# Editing an antibody against an actinomycete protein

The target is a pyridoxamine 5'-phosphate oxidase N-terminal domain-containing protein from Actinomycetes.

Target sequence: MDEFQARARFRDARVARLATADAQGRPHLVPVTFDLDGDTVAFAVDPKPKRTTDLRRLRNIAANDRVCLLVDHYDDDWTRLWWVRADGRARVAGDGADRERALGRLAERYPQYRDRPPRGPVVLIAVESWTGWSYEG

Starting antibody Fv, numbered sequentially along each chain: VH: QVQLVQSGAEVKKPGASVKVSCKAFGYTFTDFDMHWVRQAPGQGLEWVGWISPDSGKTNYAQKFQGRVTMTRDTSISTAYMELSRLRSDDTAVYYCARYPGPGDWKIIWGQGTMVTVSS VL: DIQMTQSPSSVSASVGDRVTIACRASESIDILLNWYQQRPGKAPQLLIYAAEQLESGVPSRFSGSGSGTDFTLTINSLQPEDFATYYCQQYLWSPRTFGGGTKLEIK

Folding the sequences together gives this model.
């Protein structure tokens, strides 16, 4: 799988698995809905502090900006398996032009964000490398 | 080097307007929001607003709505803040600050511009 | 608008002392809090971002902590160059708001 194909499959995916780690390297893995714009991945965070998973990923990113995202495809016909991993550096963005742009693009992909715009920060990930694998190549 | 250079000190009368410039060097001007912050003599920092140099979109603190206008000229990498209907309590140092963006998470401040409003 | 309340407004201390400055937000700002140092006649300088992350080049005697509404800046073993005014700032919401400042003076 070449980089062009990897980027296209990643862009078309609806959910990615986000891996973060704290300063000691303790891993954390959660699903995210996202948008890919060039080499920038964006996802929105709910500011309600009642969910520890939301707080942990923000704390991890602040302490250790190295992240990766995985999208994959499972099929019982294993000749159709593939996955794509994006590796990059994340930052947490509050109100500003980059947050507003990211929210606008997310609202285009997910009607739920048009109906209830996210009130929290946005995470912006500058992708440094794309890795793709497929059984068929 | 990433740097913000502001225009020089201004002395104005009440009711006049002032326009402060902030010229950016060493980075892609349109990739980073420009913020404006002021500080009255002996007082704390007060946020005025931000502008996106890419789109020209702005967001102003409520206190300044209707009196502040932020603009930019992307051909010369310069942001502007204009404050109208000046009062004596607008006397302050006005700072521009480049906030984080792609590939650079640092906040960079201009040197400040003293604006004095006196009769 | 989110109000940021700093305390104390001033503190008098000696070289080598440990100083603690508090900042309280009127509603949750998660971890989106900056700390700035400002020396007289100079622009503010970022010390800490995201509540507890030291900016590049900032000495390890500075530390930040907190999340939600309550935040703390600590300076361990105060040095002569640390006598300045310190500000917290939230950057989750517009308007971006600063605390009132804490002036750190030599005793």
């Amino acid at each position: 799988m070449d980089e062009f194909q990897a980027r296209a499959r990643f862009r078309d995916a609806r959910v990615a698995r986000l891996a973060t780690a704290d300063a000691q390297g303790r891993p954390h893995l959660v699903p995210v809905t996202f948008d890919l714009d060039g080499d920038t991945v964006a996802f929105a965070v709910d500011p309600k502090p009642k969910r520890t998973t939301d707080l942990r990923r923000l704390r991890n990113i602040a302490a250790n900006d190295r992240v990766c995202l995985l999208v994959d495809h499972y099929d019982d016909d294993w000749t159709r398996l593939w996955w794509v991993r994006a590796d990059g550096r994340a930052r947490v963005a509050g109100d500003g032009a980059d947050r507003e742009r990211a929210l606008g693009r997310l609202a285009e992909r997910y009607p739920q964000y048009r109906d209830r715009p996210p009130r929290g920060p946005v995470v912006l990930i500058a992708v440094e490398s794309w890795t793709g694998w497929s059984y068929e190549g | 080097q990433v740097q913000l250079v502001q225009s020089g000190a201004e002395v104005k009368k009440p009711g006049a307007s002032v326009k402060v410039s902030c010229k950016a060097f060493g980075y892609t001007f349109t990739d980073f929001d420009m913020h404006w912050v002021r500080q009255a003599p002996g007082q704390g920092l007060e946020w005025v607003g931000w502008i996106s140099p890419d789109s020209g979109k702005t967001n102003y603190a409520q206190k300044f709505q209707g009196r502040v206008t932020m603009t930019r000229d992307t051909s010369i990498s310069t942001a502007y803040m204009e404050l109208s209907r000046l009062r004596s309590d607008d006397t302050a140092v006005y700072y521009c600050a480049r906030y984080p963006g792609p590939g650079d998470w640092k906040i960079i401040w201009g040197q400040g511009t003293m604006v004095t409003v006196s009769s | 608008d989110i109000q940021m309340t700093q305390s104390p407004s001033s503190v008098s201390a000696s070289v080598g002392d440990r100083v603690t400055i508090a900042c309280r937000a009127s509603e949750s700002i998660d971890i989106l809090l900056n700390w700035y140092q400002q020396r007289p006649g100079k622009a503010p300088q970022l010390l800490i971002y995201a509540a507890e992350q030291l900016e590049s080049g900032v000495p390890s005697r500075f530390s930040g902590s907190g999340s939600g509404t309550d935040f703390t800046l600590t300076i361990n073993s105060l040095q002569p160059e640390d006598f300045a005014t310190y500000y917290c700032q939230q950057y989750l919401w517009s308007p971006r708001t600063f605390g009132g400042g804490t002036k750190l003076e030599i005793k």

However plausible they look, the structures and binding effects described here are predictions, not measurements.

## Heavy-chain Asp33 to Glu

Heavy-chain Asp33 rests on target Ala97 and hydrogen-bonds to its backbone, close to the like-charged Asp98. The predicted annotation for Glu is roughly affinity-neutral, so the starting design remains the parent.

Glu additionally reaches target Gly96 and the backbone of Asp98. The charge repulsion persists, which may offset those gains.

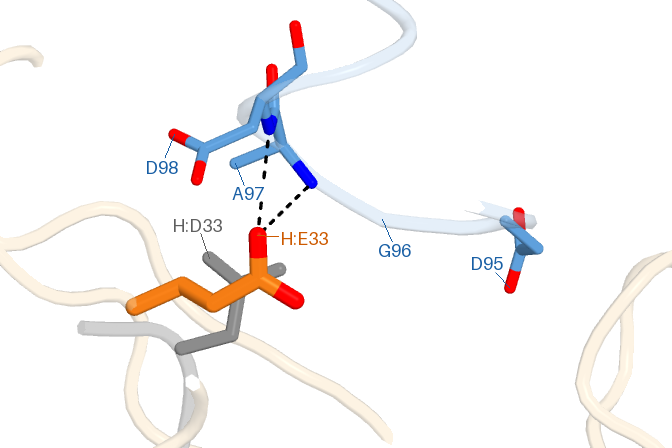
Heavy-chain Asp33 to Glu beside target Gly96, Ala97 and Asp98, with the old side chain gray, the new one orange and target residues blue. The close-ups each come from a single predicted structure, whose polar contacts are dashed; the text follows the consensus of the predictions, so the two can differ.

## Light-chain Asp30 to Arg and Ile31 to Thr

Light-chain Asp30 grazes target Leu55 and Leu58, while light-chain Ile31 lies against the helical Leu58 and Arg59. Given Arg and Thr, the candidate is expected to fall far short of the parent in binding.

No reliable pose emerges. Lost hydrophobic packing or repulsion from target Arg59 could be responsible, but the edits cannot be separated.

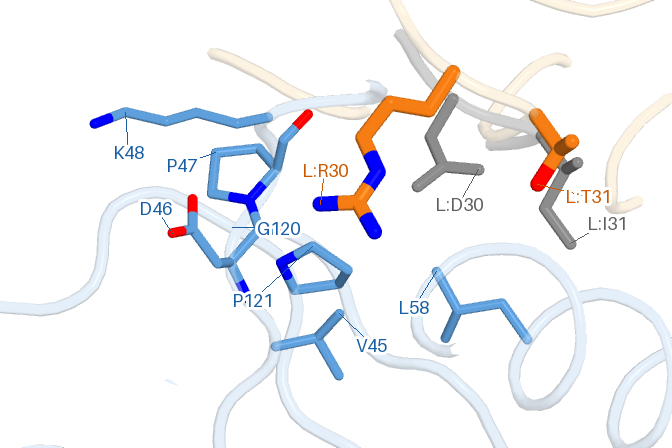
Light-chain Asp30 to Arg and Ile31 to Thr, overlaid on the parent's pose near target Pro47, Leu58 and Pro121.

## Light-chain Leu32 to His

Light-chain Leu32 nestles against target Val92 and Pro121. With His there, the modelled interaction loses much of the parent's strength.

The candidate cannot be placed with confidence. A polar ring is probably a poor match for these two nonpolar side chains.

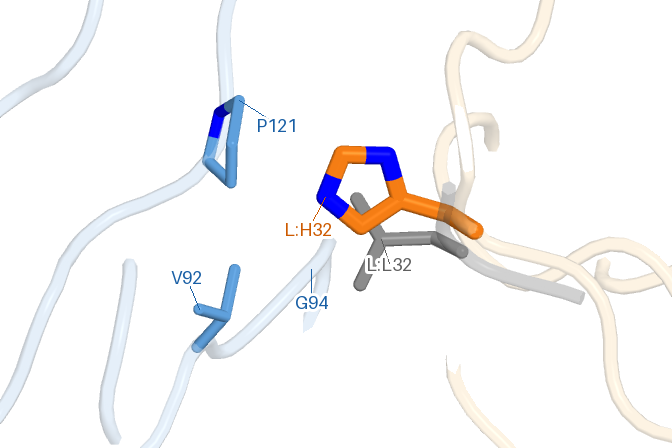
Light-chain Leu32 to His, overlaid on the parent's pose near target Val92 and Pro121.

## Heavy-chain Gly101 to Asp

Heavy-chain Gly101, in CDR-H3, only brushes Arg91 on a target strand. The Asp candidate is annotated as affinity-enhancing in the prediction and becomes the parent.

Asp forms a salt bridge with target Arg91 and contacts Ala93, apparently outweighing its closeness to the acidic Asp98. Elsewhere, light-chain Arg96 gains a salt bridge to target Asp95, and light-chain Leu92 meets target Gly120.

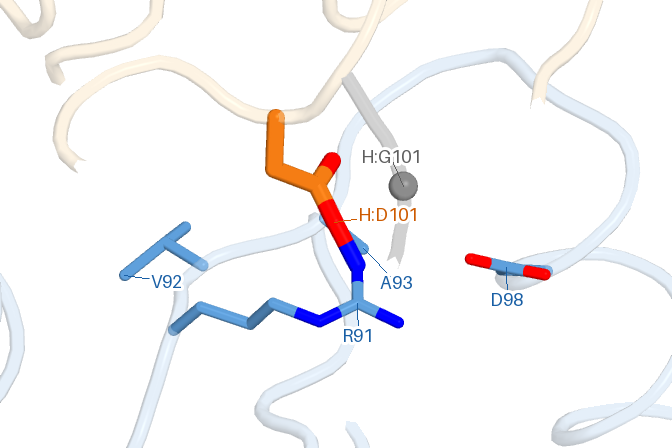
Heavy-chain Gly101 to Asp near target Arg91, Ala93 and Asp98, with the old binder overlaid on the new pose.

## Light-chain Trp93 to Tyr

Light-chain Trp93, in CDR-L3, leans on the target loop residues Pro47 and Arg119. Set against the parent, the Tyr candidate is a stronger predicted binder, and the edit is carried forward.

Tyr keeps only the contact with target Arg119. A smaller ring may fit more easily, but the contacts do not explain the gain.

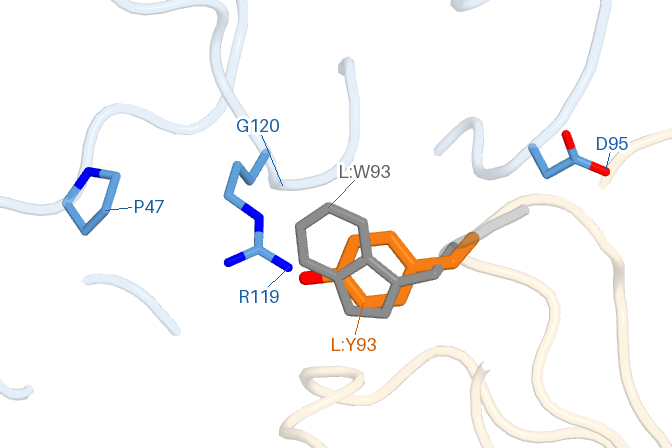
Light-chain Trp93 to Tyr beside target Pro47 and Arg119.

## Light-chain Tyr93 to Phe

This edit removes the hydroxyl from light-chain Tyr93, which sits against target Arg119. The likely effect, as computed, is that binding gets neither stronger nor weaker, so Tyr stays.

Phe makes the same contact, suggesting that the hydroxyl contributes little.

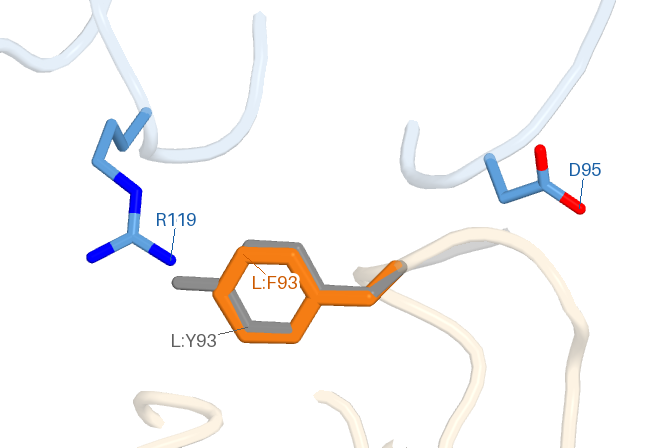
Light-chain Tyr93 to Phe beside target Asp95 and Arg119.

## Heavy-chain Trp50 to Leu

Heavy-chain Trp50, in CDR-H2, hydrogen-bonds to target Asp95 and covers Gly96, Ala97 and Glu100. The predicted annotation for Leu is strongly affinity-reducing.

There is no trustworthy pose to inspect. Leu lacks both the broad face of the indole and its hydrogen-bond donor, and either loss could matter.

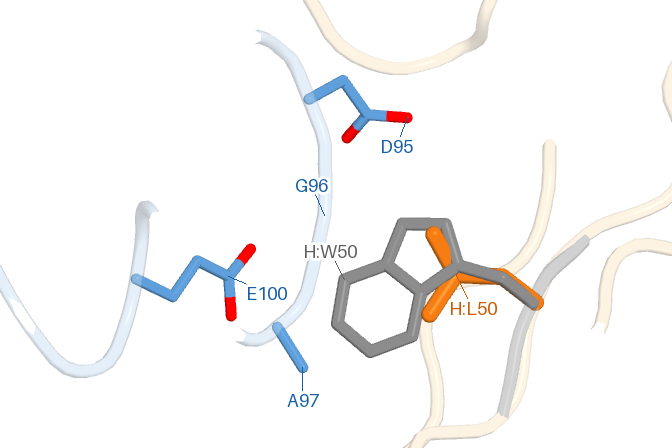
Heavy-chain Trp50 to Leu, overlaid on the parent's pose near target Asp95, Gly96, Ala97 and Glu100.

## Heavy-chain Asn59 to Arg and light-chain Asp30 to Leu

Heavy-chain Asn59 scarcely reaches target Asp95 and Glu100, and light-chain Asp30 now rests on target Leu58. Given Arg and Leu respectively, the candidate is expected to surpass the parent in binding, and both edits are kept.

Arg forms a salt bridge with target Glu100. Leu settles among target Pro47, Pro49, Leu55, Leu58 and Pro121, a nonpolar patch that should suit it better than a carboxylate. Either edit, or both, could supply the gain.

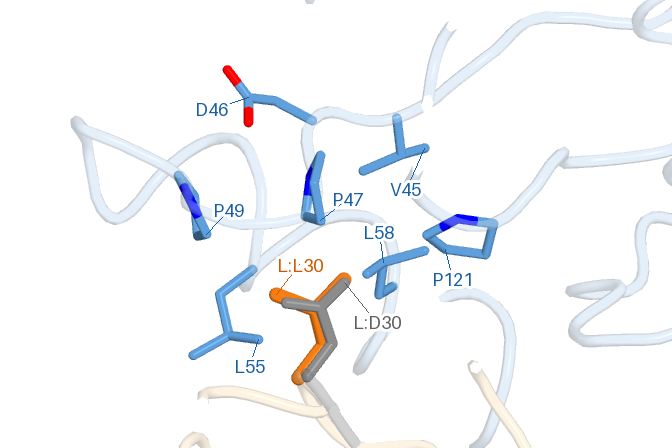
Light-chain Asp30 to Leu among target Pro47, Pro49, Leu55, Leu58 and Pro121.

## Light-chain Ser28 to Gly

Light-chain Ser28, in CDR-L1, makes glancing contact with target Pro47. With Gly, the modelled interaction keeps about the same strength, and the parent is unchanged.

Gly has no lasting contact with the target, so this position seems peripheral.

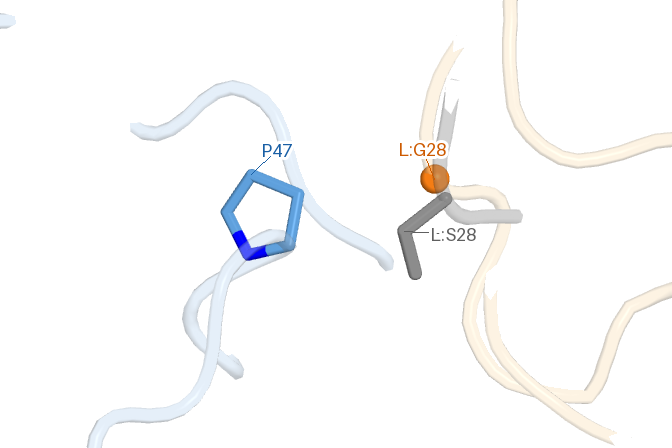
Light-chain Ser28 to Gly near target Pro47.

## Heavy-chain Pro102 to His

Heavy-chain Pro102, in CDR-H3, has no consistent partner on the target. The His candidate is annotated as affinity-preserving in the prediction, and Pro stays.

His skims target Arg91 and Asp98, while heavy-chain Trp105 picks up contact with that arginine. These additions appear too small to matter.

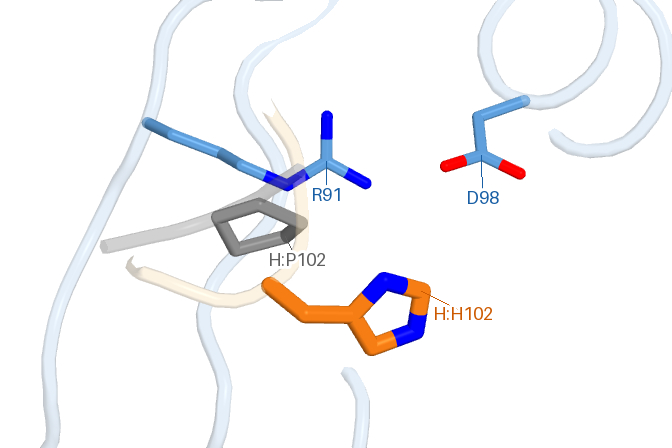
Heavy-chain Pro102 to His near target Arg91 and Asp98.

## Heavy-chain Asp33 to Tyr

Heavy-chain Asp33 still hydrogen-bonds to the backbone of target Ala97. Set against the parent, the Tyr candidate is a much weaker predicted binder.

Tyr lies on target Ala97 and hydrogen-bonds to Asp98, but the original backbone bond disappears, and heavy-chain Trp50 loses contact with target Glu100. The bulky ring may disturb more than its new contacts repay.

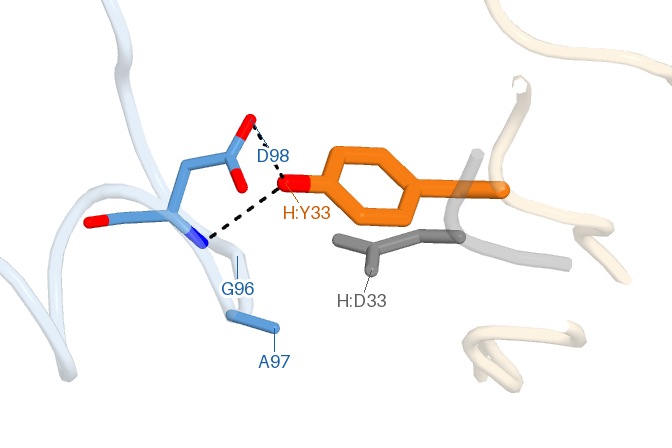
Heavy-chain Asp33 to Tyr beside target Gly96, Ala97 and Asp98.

## Heavy-chain Arg59 to Tyr and light-chain Leu92 to Thr

Heavy-chain Arg59 pairs with target Glu100. Light-chain Leu92 presses against target Gly120 and Pro121 and shares a backbone hydrogen bond with Asp95. The computed effect of Tyr and Thr together is that binding gets far weaker.

Tyr loses the salt bridge, and Thr only grazes the target. Hydrogen bonds to target Asp95 vanish from heavy-chain Trp50 and light-chain positions 91, 92 and 96. That loosened network plausibly explains the drop, though neither edit can be blamed alone.

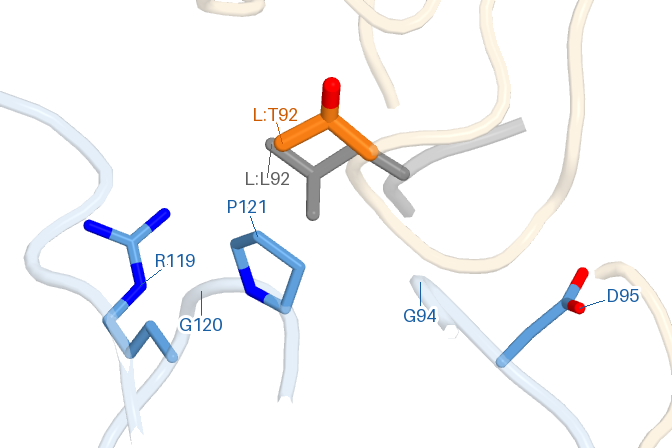
Light-chain Leu92 to Thr near target Asp95, Gly120 and Pro121.

## Heavy-chain Asp33 to Phe and light-chain Gln53 to Glu

Heavy-chain Asp33 holds the backbone of target Ala97, while light-chain Gln53 lies on the target's helical Ala62 and Ala63. The predicted annotation for Phe with Glu is sharply affinity-reducing.

Glu keeps both alanine contacts. Phe covers target Gly96 and Ala97 without a hydrogen bond, and heavy-chain Trp50 loses those two contacts and its bond to target Asp95. Crowding by the ring would echo the Tyr result, although the Glu edit may contribute.

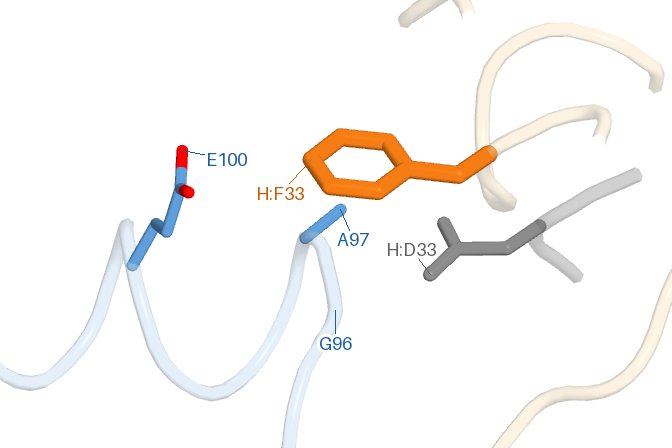
Heavy-chain Asp33 to Phe beside target Gly96, Ala97 and Glu100.

## Light-chain Gln53 to Trp and Arg96 to Asn

Light-chain Gln53 touches target Ala62 and Ala63. Light-chain Arg96 grips target Asp95 through packing, a salt bridge and a hydrogen bond to its backbone. Given Trp and Asn, the candidate is expected to fall short of the parent in binding.

Trp contacts the same alanines, while Asn offers target Asp95 only hydrogen bonding. The missing charge pair is the likelier cause, but it is not tested alone.

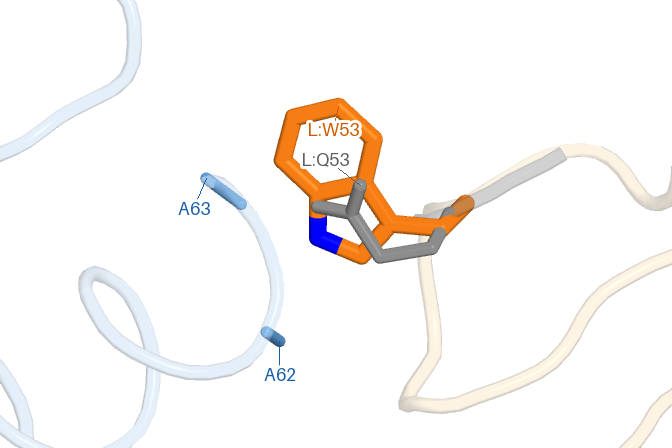
Light-chain Gln53 to Trp beside target Ala62 and Ala63.

## Heavy-chain Asp33 to Tyr and light-chain Arg96 to Leu

Heavy-chain Asp33 bonds to the backbone of target Ala97, and light-chain Arg96 pairs with target Asp95. With Tyr and Leu, the modelled interaction loses a great deal of strength against the parent.

The pose is too uncertain to read. This Tyr is already costly alone, and Leu cannot form a salt bridge, though its share of the loss is unknown.

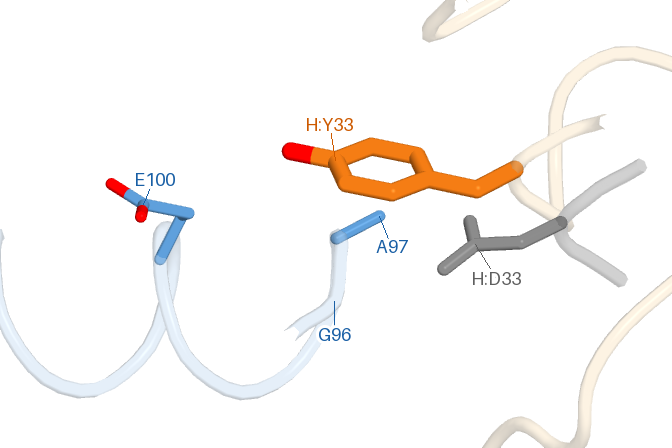
Heavy-chain Asp33 to Tyr, overlaid on the parent's pose near target Gly96, Ala97 and Glu100.

## The final design

The best design combines heavy-chain Asn59 to Arg and Gly101 to Asp with light-chain Asp30 to Leu and Trp93 to Tyr. It is predicted to bind far better than the start, with a confidently modelled interface.

Final sequence: VH: QVQLVQSGAEVKKPGASVKVSCKAFGYTFTDFDMHWVRQAPGQGLEWVGWISPDSGKTRYAQKFQGRVTMTRDTSISTAYMELSRLRSDDTAVYYCARYPDPGDWKIIWGQGTMVTVSS VL: DIQMTQSPSSVSASVGDRVTIACRASESILILLNWYQQRPGKAPQLLIYAAEQLESGVPSRFSGSGSGTDFTLTINSLQPEDFATYYCQQYLYSPRTFGGGTKLEIK

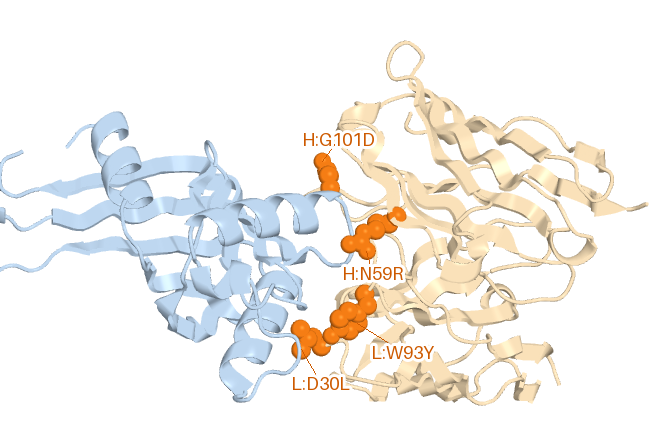
The final complex, with the target pale blue, the binder pale orange and side chains that differ from the start as orange spheres.

## What this target wants

The predictions favor a close hold on the target stretch from Asp95 to Glu100. Target Asp95 takes a positive charge from light-chain Arg96, backbone hydrogen bonds from light-chain Tyr91 and Leu92, and a broad, hydrogen-bonding ring from heavy-chain Trp50. Target Glu100 pairs with heavy-chain Lys57 and Arg59, while Asp or Glu at heavy-chain position 33 bonds to the backbone of target Ala97.

They also favor aliphatic side chains at light-chain positions 30, 31, 32 and 92, covering the nonpolar surface around target Leu58, Val92 and Pro121. Asp is preferred to Gly at heavy-chain position 101, and Tyr or Phe to Trp at light-chain position 93, although neither position is among the final model's main contacts.

The predictions argue against an aromatic ring at heavy-chain position 33, Leu in place of heavy-chain Trp50, His in place of light-chain Leu32, and combinations of edits that strip away the bonds around target Asp95.